Target, the Haemophilus influenzae regulatory protein AsnC: MHNIDSLDQKILRVLTKDARTPYAEMAKNFGVSPGTIHVRVEKMRQSGIIKGTKVIIDERKLGYDVCCFIGIILKSAKDYEKVIKKLESFDEVVEAYYTTGNYSIFLKVMTHTIAELHSVLATKIQLIDEIQSTETLISMQNPILRDIKP

Starting minibinder, 94 residues: GRKPKSKKPPYVSLRWNRDEHGSPAGQAAYLATLSVLFEVHGLYQRYEAARTREERRRLFAEAQRLLDGNPAALEILADVLAYMRDAAELPDDD

The two are predicted to dock like this:
């Protein structure tokens, strides 16, 4: 964080919006050489600030019509590592967080249908003996989804 | 005509507890209730987009049918059903 300067920040702001932006275009807009952009991006990649690139998809257009959040209460806090490892094996679990508050783990789950959600609950999540209870919240909308502004 | 006011969807969650719902019968009841909650929320989204009284009344009737068949879901969504009943009486959008 404190190892990046204003040019690095400008590069990140461009690349988080379009990772295919040509270095020459950024160089022109920022008043530097394309080689300077290359060096800065590589330094941020090697430091782990830039972890990689990926496509952004619209899951609903792929038929993922069911989205919910699941709060998990464990029988014992000591079981966290064992449970998260099991949850990681389920493709339907797309996000997981270790949280304070009423839940130990907070998940985002996506499936194509309600029948698939039933299967995930009955044959995967609820079969984990270390889970005492779950609370399923139906996701109605996702109106804001974006990266932090570097 | 006065348009029905959009209502924020109510907080809706369904708790599963191993001691209460861990049996095959308990799990089946839990999943049946969860299914009804999902179905009614889908109807509610379509209801919010509906432009005619006839469509709103049809969506309300289906939501009522589903909830009448599942007392646990009805307890959770009583306010949603009441909202849909009231707004189904309003005239068509222009």
């Amino acid at each position: 964080m404190h190892n990046i300067d204003s040019l690095d920040q400008k590069i990140l702001r461009v690349l988080t919006k379009d990772a295919r932006t040509p270095y020459a275009e950024m160089a022109k807009n920022f008043g530097v050489s394309p080689g300077t952009i290359h060096v800065r991006v590589e330094k941020m990649r090697q430091s782990g600030i830039i972890k990689g690139t990926k496509v952004i998809i619209d899951e609903r257009k792929l038929g993922y019509d069911v989205c919910c959040f699941i709060g998990i209460i464990l029988k014992s806090a000591k079981d966290y590592e064992k449970v998260i490892k099991k949850l990681e094996s389920f493709d339907e679990v797309v996000e997981a967080y270790y949280t304070t508050g009423n839940y130990s783990i907070f998940l985002k789950v996506m499936t194509h249908t309600i029948a698939e959600l039933h299967s995930v609950l009955a044959t995967k999540i609820q079969l984990i003996d270390e889970i005492q209870s779950t609370e399923t919240l139906i996701s109605m909308q996702n109106p804001i989804l974006r990266d932090i502004k570097p | 005509g006065r348009k029905p006011k959009s209502k924020k969807p109510p907080y809706v969650s369904l708790r599963w507890n191993r001691d209460e719902h861990g049996s095959p019968a308990g799990q089946a009841a839990y999943l049946a209730t969860l299914s009804v909650l999902f179905e009614v929320h889908g109807l509610y989204q379509r209801y919010e987009a509906a432009r005619t009284r006839e469509e709103r009344r049809r969506l309300f009737a289906e939501a009522q049918r589903l909830l009448d068949g599942n007392p646990a879901a009805l307890e959770i969504l009583a306010d949603v059903l009441a909202y849909m009943r009231d707004a189904a009486e309003l005239p068509d959008d222009d």

In the starting model, the binder's strand paired with the target strand around Thr134 and Thr136. Its second helix lay across a largely hydrophobic surface formed by target Val66, Ile114, Leu117, His118, Leu121, Ile138 and Met140. All structures and outcomes here are predictions, with no experimental measurement behind them.

Each variant was made from the best design so far, called the parent. Residues numbered above 100 always belong to the target; lower numbers are the binder's unless marked otherwise.

## Variant 1: Q27A, L31D, F38E

Together, Q27A, L31D and F38E were predicted to be deleterious. All three lay on the second helix. Ala27 lost the hydrogen bond to target Gln126, and Asp31 kept His118 but left Leu121. Phe38 had nestled among target Val66, Ile114, Leu117 and Ile138, whereas glutamate reached only Ile114 and Ala115. A charge probably suited that greasy patch poorly, though its effect was not isolated.

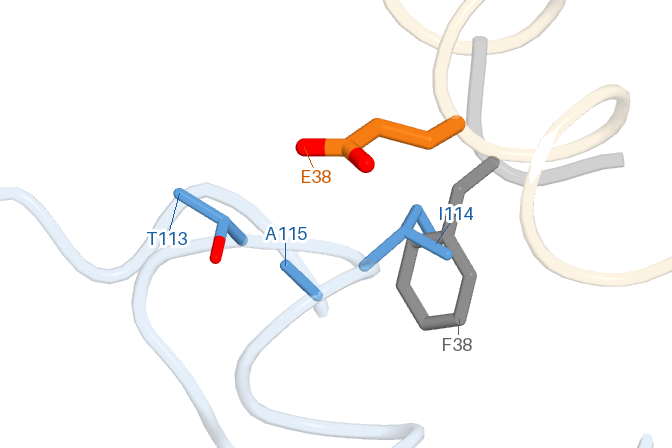
F38E near target Thr113, Ile114 and Ala115, with the old binder overlaid on the new pose, the old side chain gray, the new one orange and target residues blue. In every panel, a dashed line is a polar contact in that particular model; the text counts only contacts that most of the models share.

## Variant 2: Q45R

Q45R, further along that helix, had a deleterious predicted effect. Gln45 had rested against target Met140 and hydrogen-bonded to its backbone. Arginine gave up both interactions and approached target Arg60, so charge repulsion may have added to the loss.

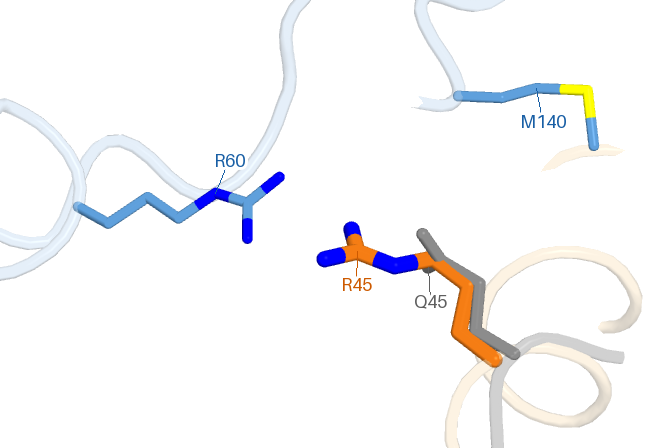
Q45R beside target Arg60 and Met140.

## Variant 3: Y11A, W16L

The strand mutations Y11A and W16L were predicted to be strongly deleterious, and the binder could no longer be placed reliably. Tyr11 had made no stable contact, while Trp16 had lain against target Gln126 and Ser133 and paired its backbone with Thr134. That made loss of the broad indole ring the likelier cause.

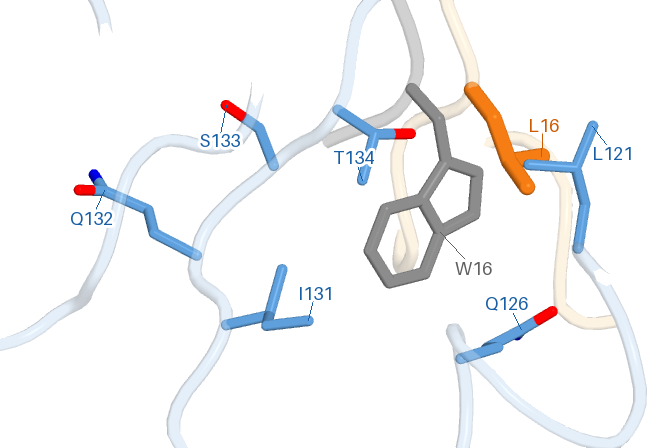
W16L with target Leu121, Gln126 and Ile131 through Thr134.

## Variant 4: W16Y, R18D

For W16Y with R18D, the prediction was strongly deleterious, with no dependable model of the complex. Arg18, just beyond the strand, had hydrogen-bonded to the backbone of target Gln126, Ile128 and Ile131. Aspartate might seem a better neighbour for target Lys75, but its short side chain cannot donate such bonds. The smaller ring at position 16 may also have contributed.

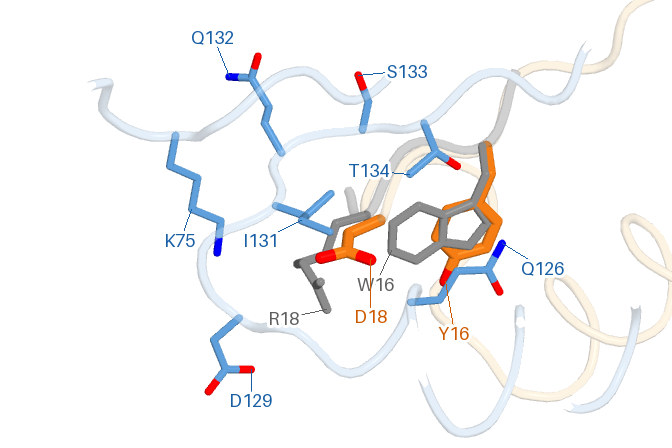
W16Y and R18D near target Lys75, Gln126, Asp129 and Ile131 through Thr134.

## Variant 5: R15H, N17R, F38D

Combining R15H, N17R and F38D was predicted to be severely deleterious and left the binding geometry unresolved. In the parent, Arg15 formed a salt bridge with target Glu135, Asn17 touched Ser133, and Phe38 filled the hydrophobic patch. Burying aspartate there was a plausible cost, but could not be separated from the strand changes.

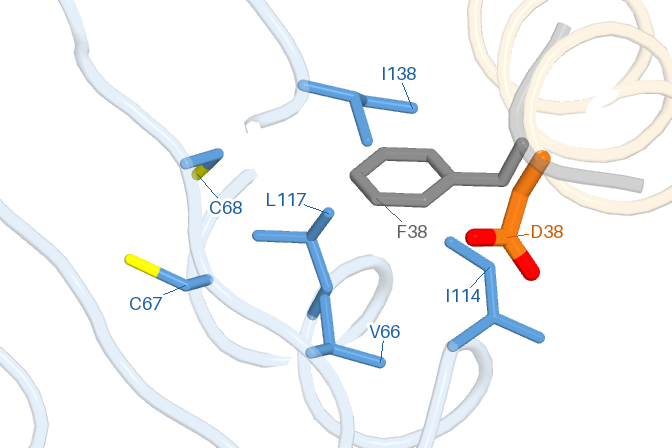
F38D among target Val66, Cys67, Cys68, Ile114, Leu117 and Ile138.

## Variant 6: L31D

On its own, L31D was predicted to be neutral. Aspartate lost leucine's contact with target Leu121 but added a hydrogen bond to His118, perhaps an even trade. This suggested that the penalty in variant 1 involved Q27A, F38E or both. The starting design remained the parent.

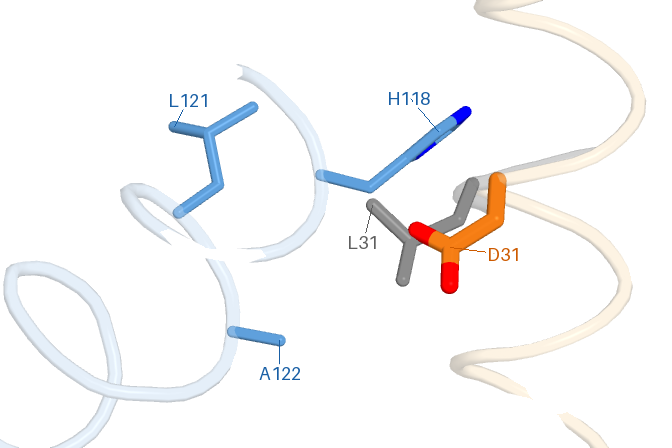
L31D beside target His118, Leu121 and Ala122.

## Variant 7: L14Q, W16S, H41M

L14Q, W16S and H41M were jointly predicted to be strongly deleterious, yielding no trustworthy bound structure. Leu14 had paired through its backbone with target Thr136, and His41 had leaned on Ile138 and Met140. Serine could hardly replace the packing surface of Trp16, which again came under suspicion.

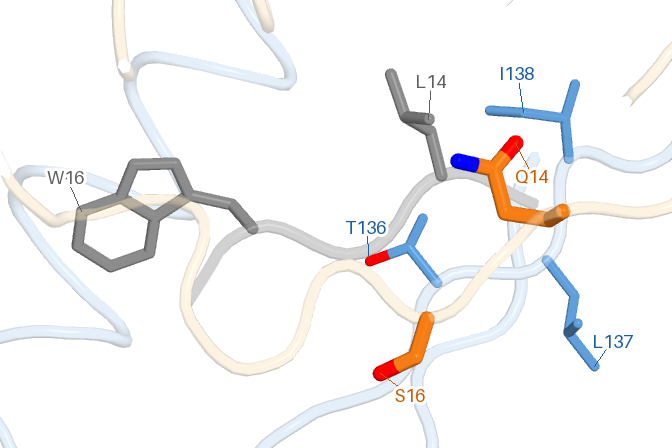
L14Q and W16S with target Thr136, Leu137 and Ile138, the old binder overlaid on the new pose.

## Variant 8: L31F, H41Q

The helix mutations L31F and H41Q were predicted to be beneficial, and both entered the parent. Phe31 retained the packing against target His118 and Leu121 and extended it to Ala122. Gln41 stayed against Ile138 and Met140 while adding a hydrogen bond to the Ser139 backbone. The wider ring, the new bond or both could explain the gain.

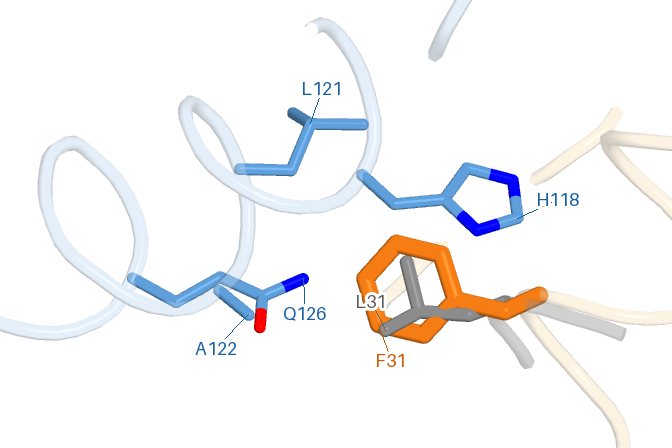
L31F with target His118, Leu121, Ala122 and Gln126.

## Variant 9: R15H

R15H came out neutral in the prediction and was not kept. In this parent Arg15 lay against target Glu135; histidine preserved that contact and added a hydrogen bond. Either polar side chain apparently suited the acidic neighbour.

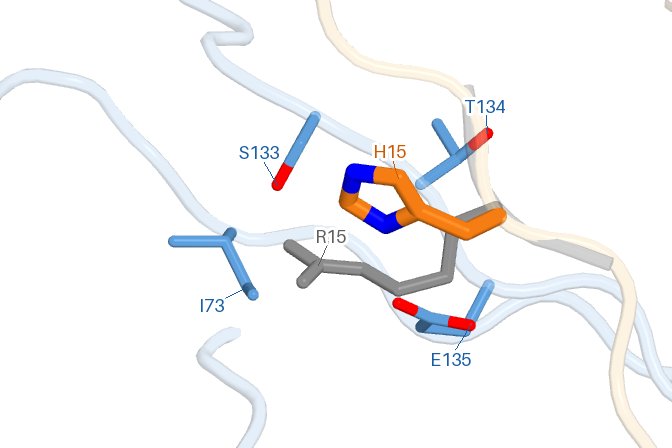
R15H near target Ile73, Ser133, Thr134 and Glu135.

## Variant 10: N17L, R18W, F31S

A strongly deleterious effect was predicted for N17L, R18W and F31S, with no convincing placement of the binder. Asn17 had touched target Ser133. Tryptophan was unlikely to reproduce the bonds from Arg18 to the target backbone, and serine lacked the bulk with which Phe31 covered His118, Leu121 and Ala122. Any of these changes could have mattered.

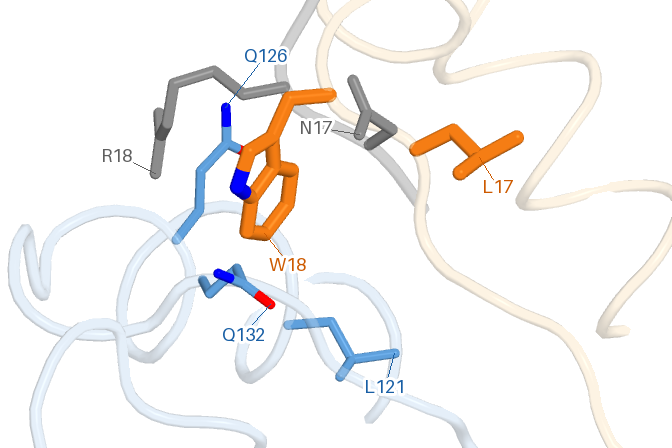
R18W and N17L with target Leu121, Gln126 and Gln132, the old binder overlaid on the new pose.

## Variant 11: Q45R, R57Q, G69A

Q45R, R57Q and G69A were predicted to be slightly beneficial, and all were carried forward. Arg45 again lost the bond to target Met140, though it now packed against target Arg60 despite their like charges. Positions 57 and 69, in the third helix, made no lasting target contact before or after. Since Q45R alone had been deleterious in the earlier parent, the contacts offered no clear explanation.

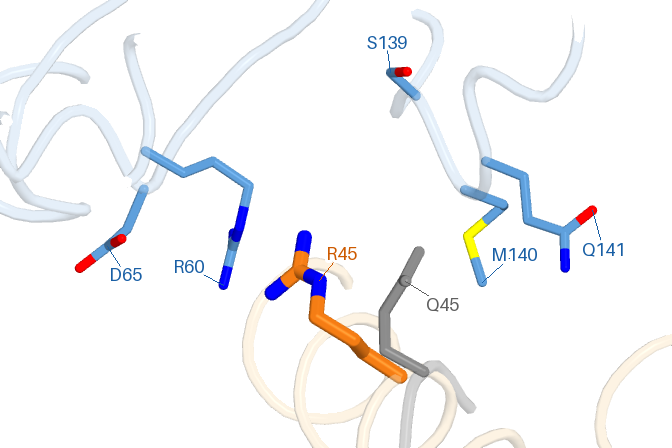
Q45R near target Arg60, Asp65 and Ser139 through Gln141.

## Variant 12: L14Q

The prediction for L14Q was deleterious. Glutamine kept the backbone pairing with target Thr136 and even added packing there, so its own contacts did not explain the result. Elsewhere, Leu34 moved from Leu117 to Thr136 and Phe38 lost target Cys67, hinting that Leu14 helped seat the helix.

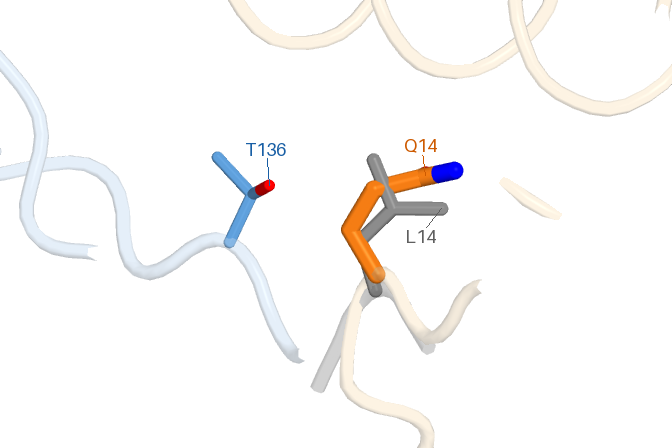
L14Q beside target Thr136.

## Variant 13: Q41L, Y44N

Q41L with Y44N was predicted to be neutral, leaving the parent unchanged. Leu41 covered target Ile138 and Met140 as glutamine had. Tyr44 had contacted Met140 and Gln141, whereas the shorter asparagine only grazed Met140. A new backbone bond from Val12 to Ile138 may have helped offset that loss.

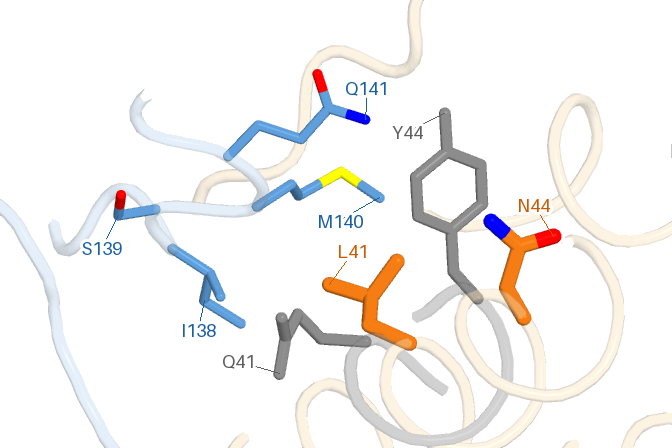
Q41L and Y44N along target Ile138 through Gln141.

## Variant 14: A25D, E48M, A87E

The combined effect of A25D, E48M and A87E was predicted to be neutral, and none was retained. Helical positions 25 and 87 had no persistent target contact, and residue 48 merely brushed Gln141 as either glutamate or methionine. These charge changes were probably too peripheral to matter.

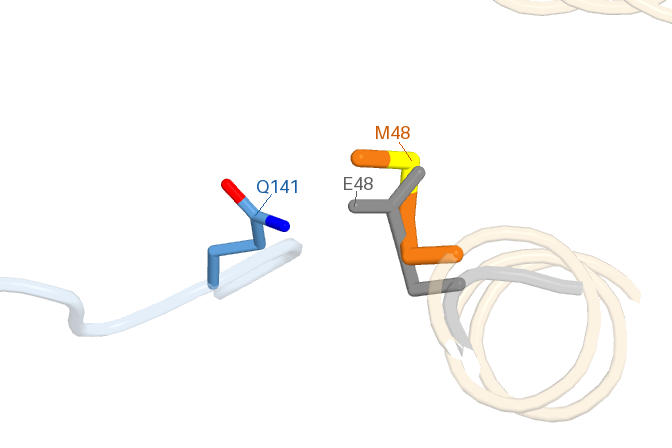
E48M near target Gln141.

## Variant 15: D19E, Y30H

D19E and Y30H were predicted to be strongly deleterious. Lengthening Asp19 in the first helix removed its hydrogen bond to target Gln132. Tyr30 had skimmed Leu121, Gln126, Thr134 and Thr136, but histidine no longer reached the threonines. Phe31 also shifted from Leu121 and Ala122 to Ile114 and Ala115, suggesting that these modest substitutions had displaced the second helix.

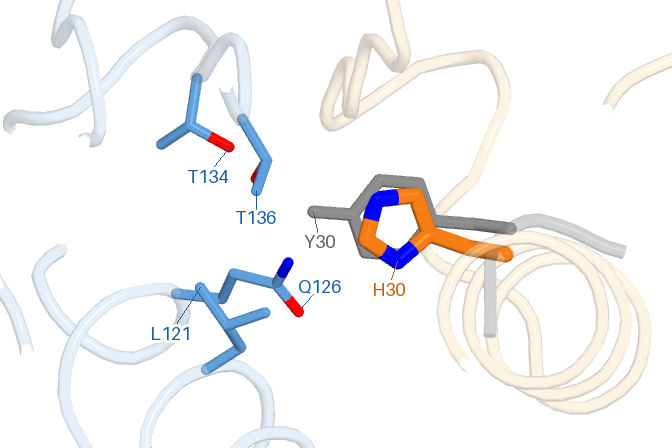
Y30H with target Leu121, Gln126, Thr134 and Thr136.

## Variant 16: Q41L

Taken alone, Q41L was neutral by prediction and was not adopted. Both side chains lay against target Ile138 and Met140. In this parent Gln41 showed no hydrogen bond to Ser139, so a similarly sized nonpolar residue presumably sacrificed little.

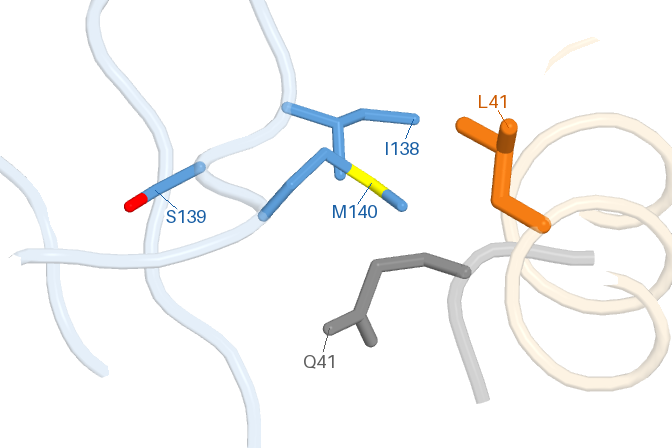
Q41L beside target Ile138, Ser139 and Met140.

## Variant 17: W16L, S35L

Pairing W16L with S35L was predicted to be severely deleterious. Leu16 kept the backbone bond to target Thr134 but lost the packing against Gln126 and Ser133. On the helix, Leu35 exchanged serine's hydrogen bond to His118 for contact with Ile114. Arg18 and Asp19 also lost their bonds to Gln132, and Gln27 its bond to Gln126, consistent with the indole organizing this end of the interface.

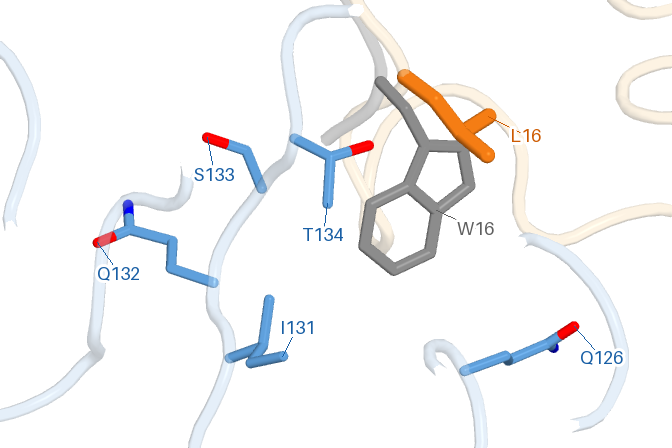
W16L with target Gln126 and Ile131 through Thr134.

## Variant 18: P10T

P10T, in the loop preceding the strand, was predicted to be beneficial and was kept. Pro10 had made no stable contact, whereas Thr10 formed backbone hydrogen bonds with target Met140 and Gln141. Lys8 and Pro9 also engaged that target loop, although Leu34 and Ser35 lost contacts with His118. Replacing proline supplied a backbone NH and more freedom, which probably helped extend the pairing.

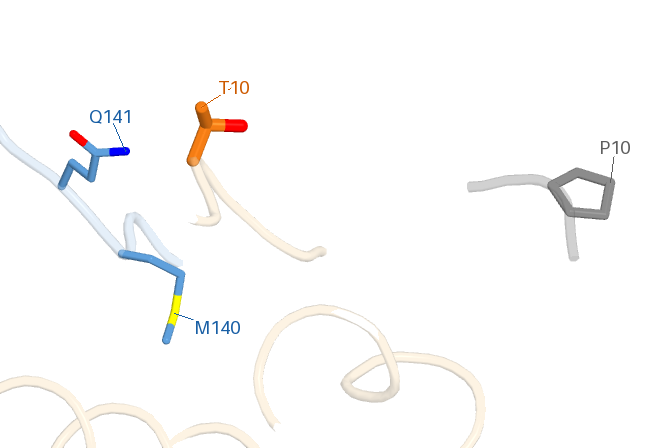
P10T beside target Met140 and Gln141, the old binder overlaid on the new pose.

## The final design

Variant 18 was the best overall, carrying P10T, L31F, H41Q, Q45R, R57Q and G69A. Together these were predicted to be strongly beneficial relative to the start, and the interface was modelled with confidence.

Final sequence: GRKPKSKKPTYVSLRWNRDEHGSPAGQAAYFATLSVLFEVQGLYRRYEAARTREERQRLFAEAQRLLDANPAALEILADVLAYMRDAAELPDDD

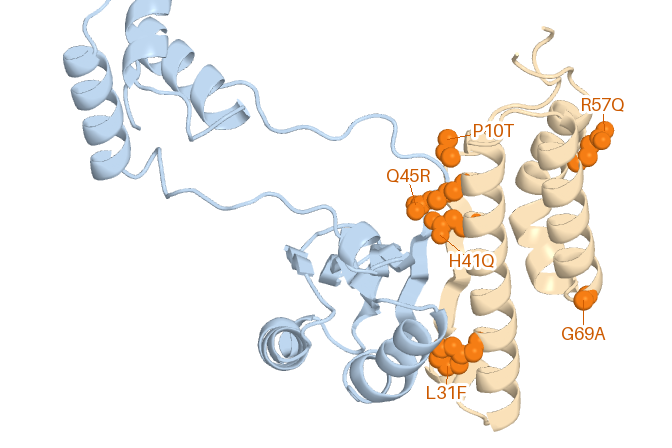
The whole final complex, with the target pale blue, the binder pale orange and side chains that differ from the start as orange spheres.

Against AsnC, the predictions favored a binder strand pairing through Val12, Leu14 and Trp16 with target Ile138, Thr136 and Thr134, extended toward Met140 and Gln141 by threonine in place of proline at position 10. At the other end they favored a large aromatic at 16, arginine's hydrogen-bond donors at 18, and retention of Asp19 and Tyr30, though none of these four was mutated alone.

On the helix, the favored arrangement placed Phe38 in the hydrophobic patch, Phe31 over target His118 to Ala122, and glutamine or leucine at 41 against Ile138 and Met140. Position 15 accepted arginine or histidine opposite Glu135, and position 31 tolerated aspartate in place of leucine. The predictions argued against glutamine at 14 and, from combined mutations only, against an acid at 38, a smaller residue at 16 or replacing Arg18. Arginine at 45, next to target Arg60, remained a doubtful choice despite its place in the final design.